The starting design is a nanobody against a cystatin domain-containing protein from Strongylidae. All structures and outcomes here come from prediction, not from an assay.

Target, possibly one domain of the protein: MVFLHFLVVLFAAAQGASGSDSIEATVISNQAYDPSMNDNHLQVFKNLLNDYIKTKKMSFKKNQVQEKVINVGGKFSLFYTLTNFDCNGFIDFAREGKSNARFVKTIKVKCGGKPETTIN

Starting nanobody: QVQLQESGGGLVQAGGSLRLSCAASGGTSSIYLMAWFRQAPGKAREFAAGIIVKYNFTDYEDSVKGRFTISRDNAKNTMYLQMNSLKPEDTAVYYCAARLGPRGPFNTENPLFDYWGKGTQVTVSS

Modelled complex:
């Protein structure tokens, strides 16, 4: 039996943990946004991300990371919200990840009140 | 120690097809990524197609997308490149490459691949 893991996490604008920084990241892929393929793409991208994370001395707890599939300009894209994570550390991680993955077209990162960073 | 051997190159008319094979032997269980690169005369070697072995996930350079298909037979440890609708600009030496572990991108700027074959010539006549 094949379980199709479709993680649609609805974020209410929760008053988060006291003193936590919030990072918003948009990962725009080279794959078309397609409701019939989005679940497959999500599972593959999660698997590749997990493999990449294992090569780093980083860990993410499930309650630190929220993930949503979105459509950006016709492209299958992922929107992340991260809590309790260092912004500059995350941007460095994202730059290296982007350089290591042809399937990622663009990453946009918004940390607190800082201007958005675009990684191409 | 992984060893890669390509075969299937040759001379073909424009519009024709070829199928390249890359047989992998040795310590193949740790191969994470296999790819085909190509190098036309006087040009830098460039990525053509790649496959993440564990997830059977494929990616293609834009110029070959829709015409080339990469696949793998896990039982034979052999990767294939089916090349259809061939054009003269596809003329190149085609290299098989393998990378251990999940590090490194699909790009041509860095020796990110641990093992390389000797290459096979593909010539497409007009």
């Amino acid at each position: 039996m094949v379980f199709l893991h479709f993680l649609v996490v609805l974020f209410a604008a929760a008053q988060g943990a006291s003193g936590s920084d919030s990072i918003e990241a948009t990962v725009i892929s080279n794959q078309a946004y397609d409701p019939s393929m989005n679940d497959n793409h999500l599972q593959v991208f999660k698997n590749l991300l997990n493999d990449y994370i294992k090569t780093k001395k980083m860990s993410f707890k499930k309650n630190q990371v929220q993930e949503k599939v979105i459509n950006v300009g016709g492209k299958f894209s992922l929107f992340y919200t991260l809590t309790n994570f260092d912004c500059n550390g995350f941007i460095d991680f994202a730059r290296e990840g982007k350089s290591n993955a042809r399937f990622v077209k663009t990453i946009k990162v918004k940390c607190g009140g800082k201007p958005e960073t675009t990684i191409n | 120690q992984v060893q890669l051997q390509e075969s299937g190159g040759g001379l073909v008319q424009a519009g024709g097809s070829l199928r390249l094979s890359c047989a992998a032997s040795g310590g193949t269980s740790s191969i994470y990524l296999m790819a085909w690169f190509r190098q036309a005369p006087g040009k830098a070697r460039e990525f053509a197609a790649g496959i993440i072995v564990k997830y059977n996930f494929t990616d293609y350079e834009d110029s070959v997308k829709g015409r080339f298909t990469i696949s793998r037979d896990n039982a034979k440890n052999t990767m294939y490149l089916q090349m259809n609708s061939l054009k003269p600009e596809d003329t190149a030496v085609y290299y098989c490459a393998a990378r251990l572990g999940p590090r490194g991108p699909f790009n041509t700027e860095n020796p990110l691949f641990d093992y390389w074959g000797k290459g096979t010539q593909v010539t497409v006549s007009s």

Numbering runs sequentially along each chain, not by an antibody scheme. The nanobody sits against a target helix, with its Tyr32, Ile52 and Tyr55 gathered on target Leu48, and its Tyr32, Lys54 and Tyr55 making polar bonds to target Asp51. Nearby, binder Asp59 and Glu61 form salt bridges with Arg102 in a target loop.

The first design puts tryptophan in place of Tyr55 in CDR2 and methionine in place of Phe106 in CDR3, and it ranks lower. Tyr55 lies against target Asn47, Leu48 and Asp51 and hydrogen-bonds to the aspartate, while Phe106 only grazes the target. Losing the tyrosine hydroxyl may matter, but the variant has no reliable pose to confirm it.

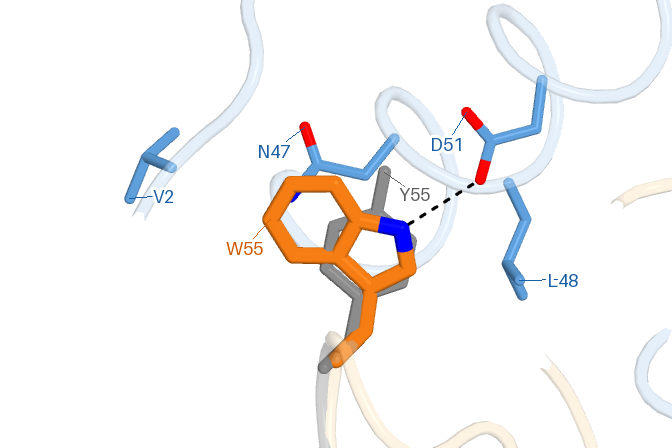
Tryptophan in place of Tyr55 near target Asn47, Leu48 and Asp51, with the old side chain gray, the new one orange and the target blue. Each close-up shows one of several predicted models, with close polar atoms joined by dashes; the text counts only contacts that most of the models share.

With arginine in place of Tyr55 and tyrosine in place of Phe57, both in CDR2, the design comes out far behind. Phe57 normally rests on target Val44 and Phe103. Both swaps add polarity at hydrophobic contacts, a plausible cost, though the new arrangement is uncertain.

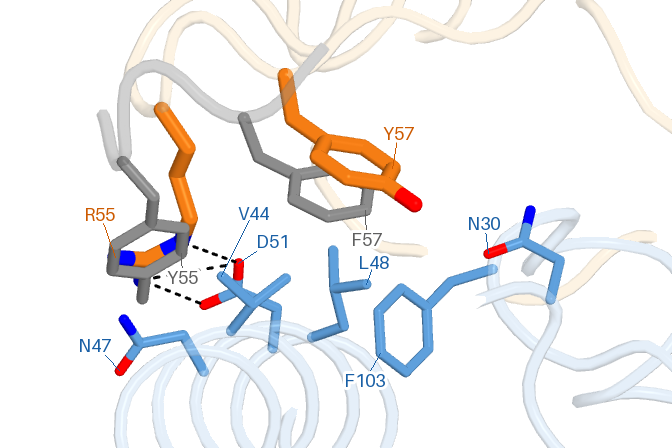
Arginine in place of Tyr55 and tyrosine in place of Phe57, with target Val44, Leu48, Asp51 and Phe103.

Valine in place of Tyr55, paired with tyrosine in place of Gly104 in CDR3, ranks far lower. Valine cannot supply the hydrogen bond to target Asp51, and a large ring may not fit where glycine brushes target Asn100. Without a dependable structure, either could be responsible.

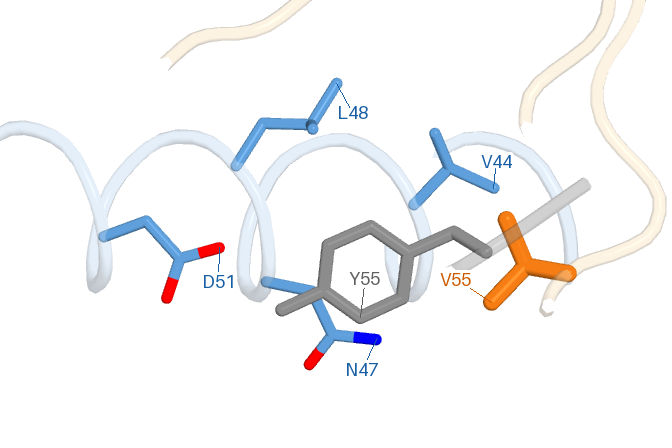
Valine in place of Tyr55, beside target Val44, Asn47, Leu48 and Asp51.

Next come tryptophan in place of Asp59 in CDR2 and tyrosine in place of Pro102 in CDR3, and the design falls far behind. It gives up a salt bridge to target Arg102 and a rigid proline resting on target Asp51 and Thr55. Where the two new rings settle is unclear.

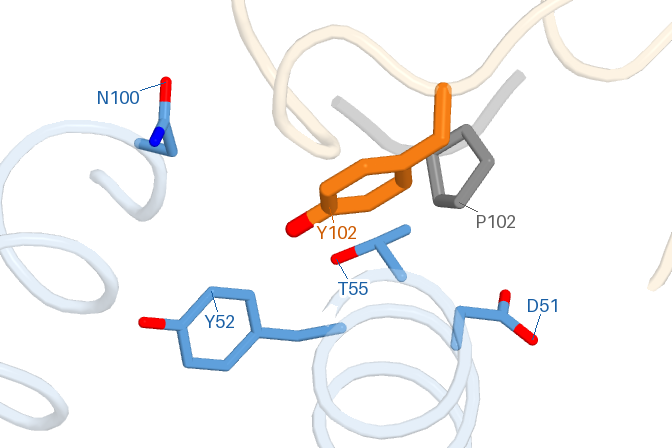
Tyrosine in place of Pro102, among target Asp51, Tyr52, Thr55 and Asn100.

Asparagine in place of Gly104 comes out ahead in the prediction. Where glycine hardly meets the target, asparagine hydrogen-bonds to the backbone of target Glu96 and Gly97. Binder Pro105 also gains contact with target Leu48, and Phe106 with Leu48 and Leu49, suggesting that the amide helps seat CDR3 on this hydrophobic patch. This becomes the running best.

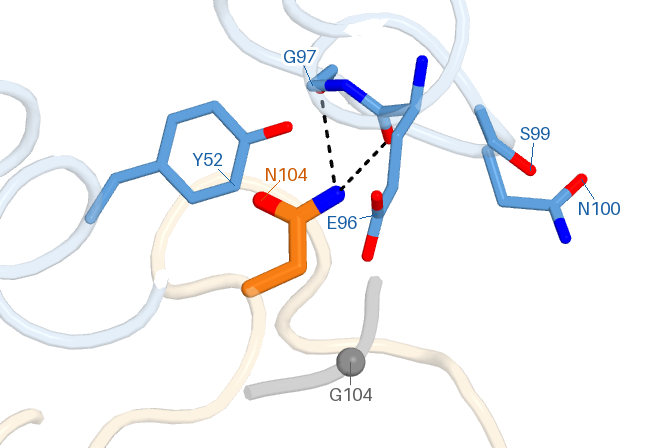
Asparagine in place of Gly104, with target Glu96, Gly97, Ser99 and Asn100.

Adding isoleucine in place of Thr28 in CDR1 and tyrosine in place of Ile52 in CDR2 gives a design that ranks higher. Position 28 has no steady contact before or after. Ile52 only skims target Leu48 in the running best, whereas the tyrosine lies against it, and binder Phe57 picks up target Gln43 and Asn47. The ring's longer reach is a likely explanation, though the swaps are not separated. Both are carried forward.

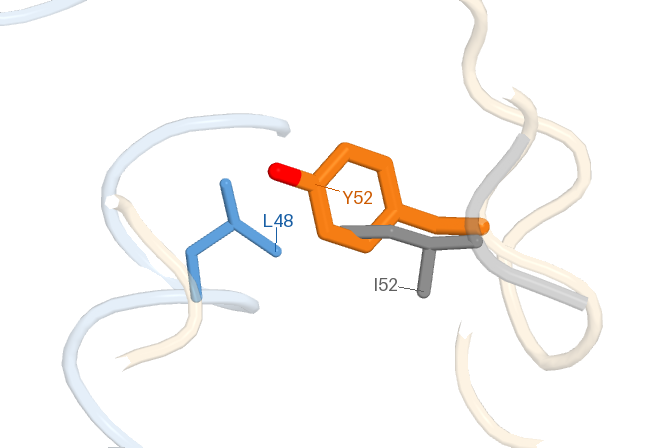
Tyrosine in place of binder Ile52, next to target Leu48.

Glutamine in place of Tyr55 with tryptophan in place of Phe106 ranks far lower. By now Phe106 nestles among target Phe45, Leu48, Leu49, Tyr52, Ala101 and Val104. Tryptophan may be too large for that pocket, and glutamine lacks the aromatic face that Tyr55 offers the helix. No trustworthy pose tests either idea.

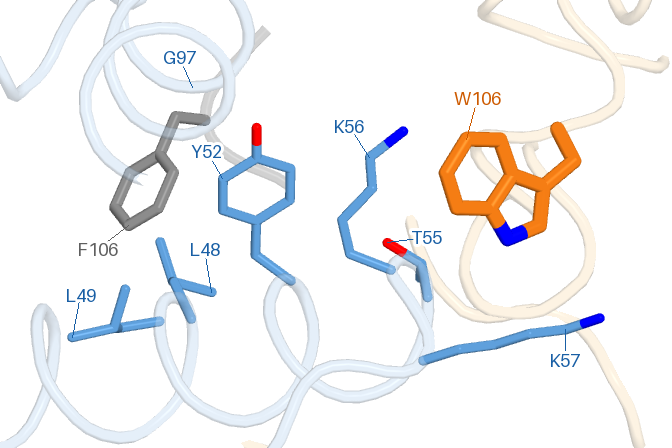
Tryptophan in place of Phe106, laid onto the earlier design's pose, with target Leu48, Leu49, Tyr52 and Thr55.

A single swap, alanine in place of Asp59, leaves the design far behind. A methyl group cannot form the salt bridge to target Arg102, and the nanobody is no longer placed with confidence. That charge pair appears to be an anchor, even with binder Glu61 still present.

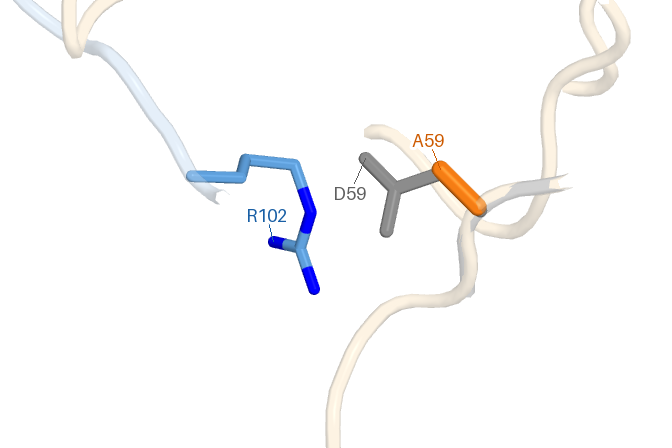
Alanine in place of Asp59, overlaid on the earlier design's pose beside target Arg102.

With arginine in place of both Tyr32 in CDR1 and Glu109 in CDR3, the design ranks far lower. Tyr32 hydrogen-bonds to target Asp51, but Arg32 finds no steady partner despite its complementary charge. Glu109 touches target Asn100, whereas Arg109 presses against target Arg102, where like charges probably repel. Binder Phe47 also loses its packing against Arg102, and Tyr55 its packing against Asp51.

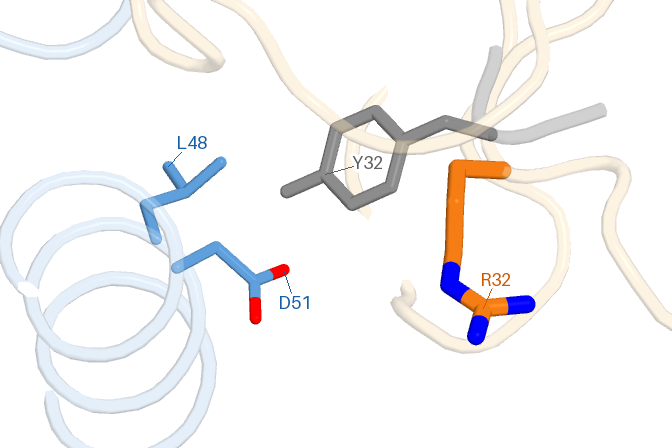
Arginine in place of Tyr32, near target Leu48 and Asp51.

Serine in place of Phe57 and phenylalanine in place of Pro105 come out far behind together. In the running best, Phe57 covers target Gln43, Val44 and Asn47, and Pro105 fits against target Leu48, Asp51 and Tyr52. Serine offers much less surface and phenylalanine may disturb CDR3, but the resulting pose is too uncertain to tell.

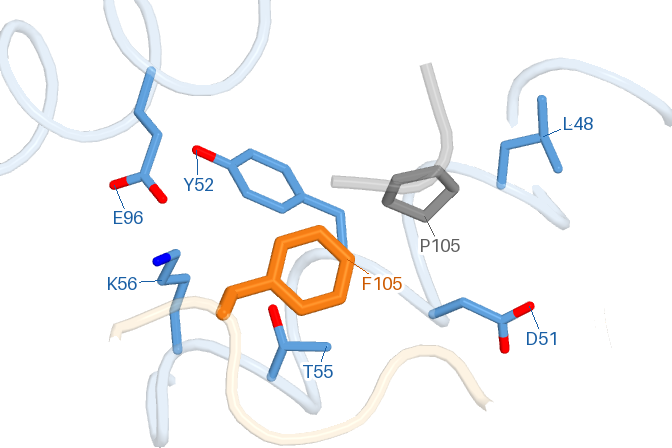
Phenylalanine in place of Pro105, set onto the earlier design's pose, with target Leu48, Asp51 and Tyr52.

Lysine in place of binder Tyr52 ranks far lower. The ring lying on target Leu48 gives way to a flexible, charged chain, and no reliable pose emerges. The likely reason is that leucine offers nothing to balance a charge.

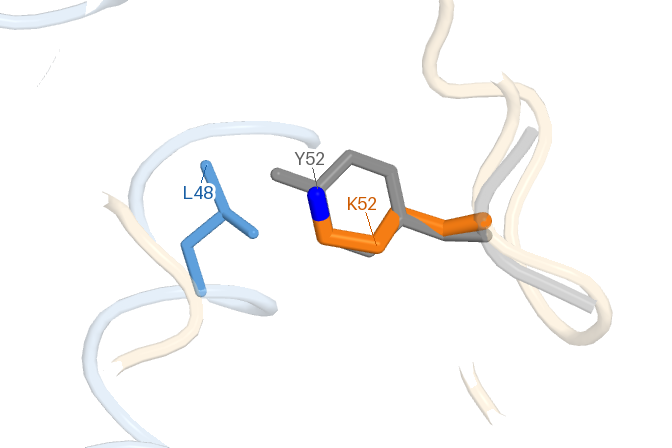
Lysine in place of binder Tyr52, beside target Leu48.

Glutamate in place of both Asn110 and Pro111, in CDR3, comes out ahead. Neither position has steady contact with the target before or after, so the contacts do not explain the gain. Both swaps join the running best.

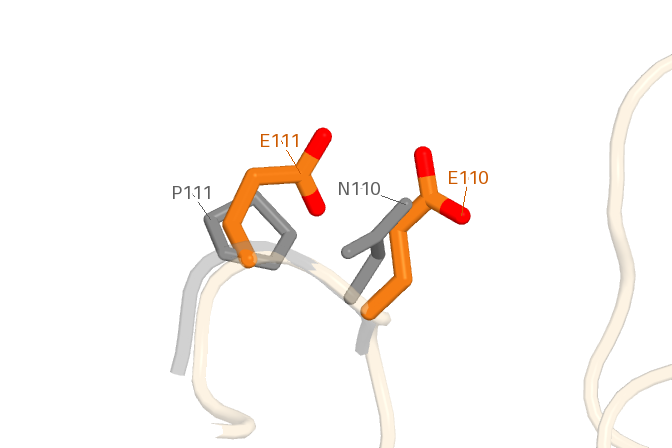
Glutamate in place of Asn110 and Pro111, with no target residue near enough to draw.

The design with glycine in place of Asn104 and leucine in place of Pro105 ranks far lower. It removes both the amide that reaches target Glu96 and Gly97 and the proline against the Leu48 helix. CDR3 may become too flexible, although there is no dependable structure to show this.

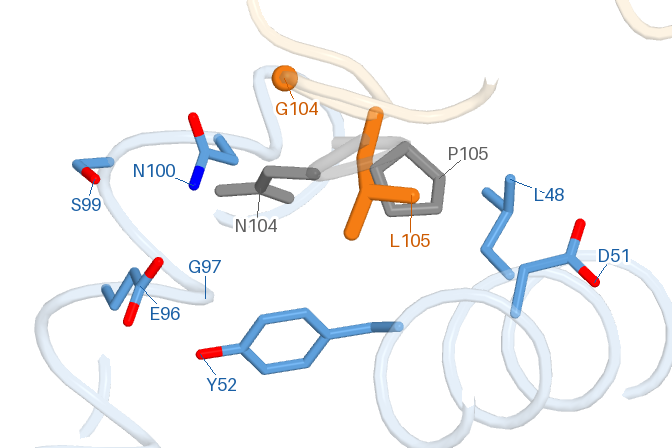
Glycine in place of Asn104 and leucine in place of Pro105, with target Leu48, Tyr52, Glu96 and Gly97.

Isoleucine in place of binder Tyr52, together with leucine in place of Pro105, comes out about level. Isoleucine keeps the contact with target Leu48. Leucine retains target Leu48 and Tyr52 and trades Asp51 for Asn100, Ala101 and Phe103. Binder Asn104 loses its bonds to the target backbone, while Asp59 gains a hydrogen bond to target Asn30 and Phe106 a backbone bond to target Asn100. Gains and losses seem to cancel, and the running best stays unchanged.

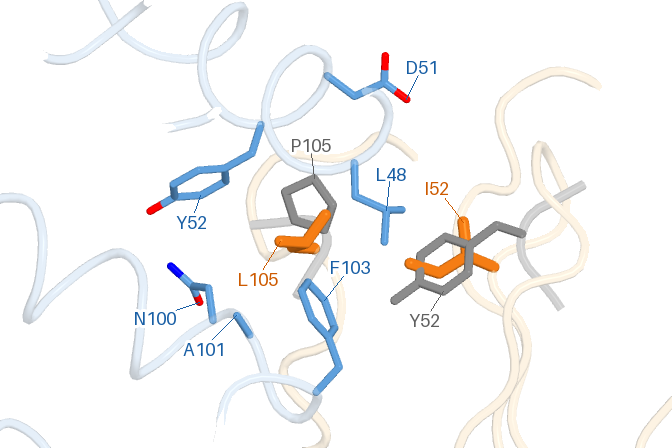
Isoleucine in place of binder Tyr52 and leucine in place of Pro105, with target Leu48, Tyr52, Asn100 and Phe103.

Aspartate in place of binder Tyr52 puts the design far behind. Its pose is uncertain, but a short acid is a poor match for target Leu48. Since lysine fares similarly, the position seems to need an uncharged, hydrophobic surface.

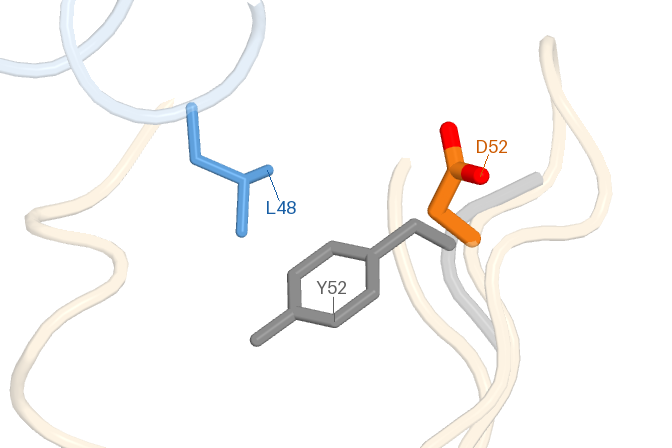
Aspartate in place of binder Tyr52, laid onto the earlier design's pose by target Leu48.

On its own, glycine in place of Asn104 ranks lower. The hydrogen bonds to target Glu96 and Gly97 disappear, and binder Phe106 loses contact with target Tyr52. This supports the idea that asparagine helps hold its neighbours in position, and it stays.

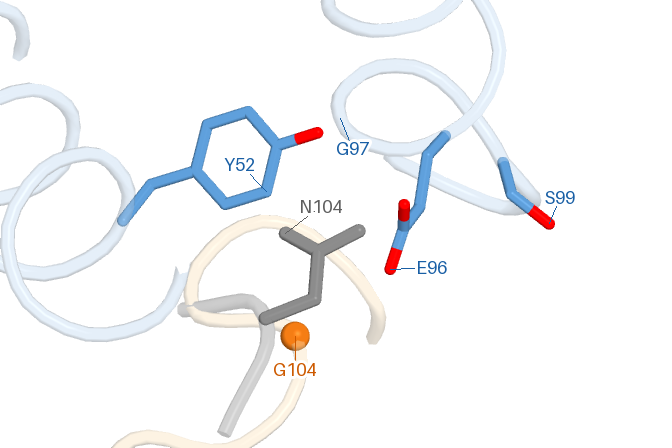
Glycine in place of Asn104, with target Tyr52, Glu96, Gly97 and Ser99.

The best design overall carries Ile28, Tyr52, Asn104, Glu110 and Glu111. It ranks far higher than the start, and its interface is predicted with confidence.

Final nanobody: QVQLQESGGGLVQAGGSLRLSCAASGGISSIYLMAWFRQAPGKAREFAAGIYVKYNFTDYEDSVKGRFTISRDNAKNTMYLQMNSLKPEDTAVYYCAARLGPRNPFNTEEELFDYWGKGTQVTVSS

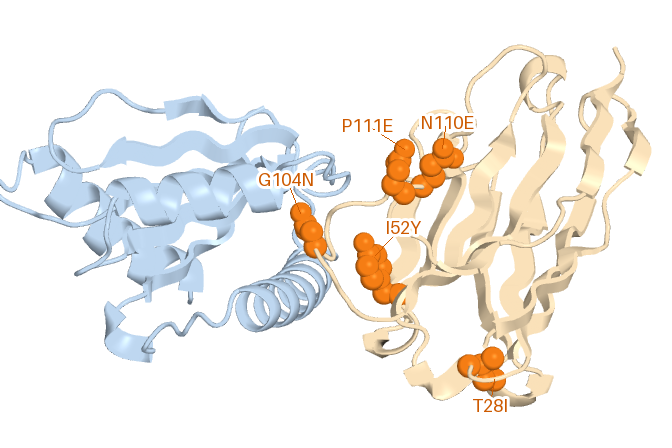
The whole final complex, with the target pale blue, the binder pale orange and the side chains that differ from the start as orange spheres.

The predictions favor a binder that covers the hydrophobic surface around target Leu48 and makes polar bonds at its edges. On the binder, that means an uncharged packing residue at 52, preferably tyrosine, though isoleucine serves alongside Leu105. It also means Phe57 on the helix, Pro105 and Phe106 over the hydrophobic patch, and Tyr32 and Tyr55 hydrogen-bonding to target Asp51. An amide at binder position 104 reaches the backbone of target Glu96 and Gly97, and an acid at 59, supported by Glu61, pairs with target Arg102. The glutamates at 110 and 111 are favored as a pair, for no evident structural reason.

The clearest things to avoid in the binder are a charge at 52, loss of the acid at 59 and glycine at 104. Designs that replace Tyr32, Tyr55, Phe57 or Phe106, or bring a positive charge near target Arg102, also rank lower, though that evidence comes only from paired swaps.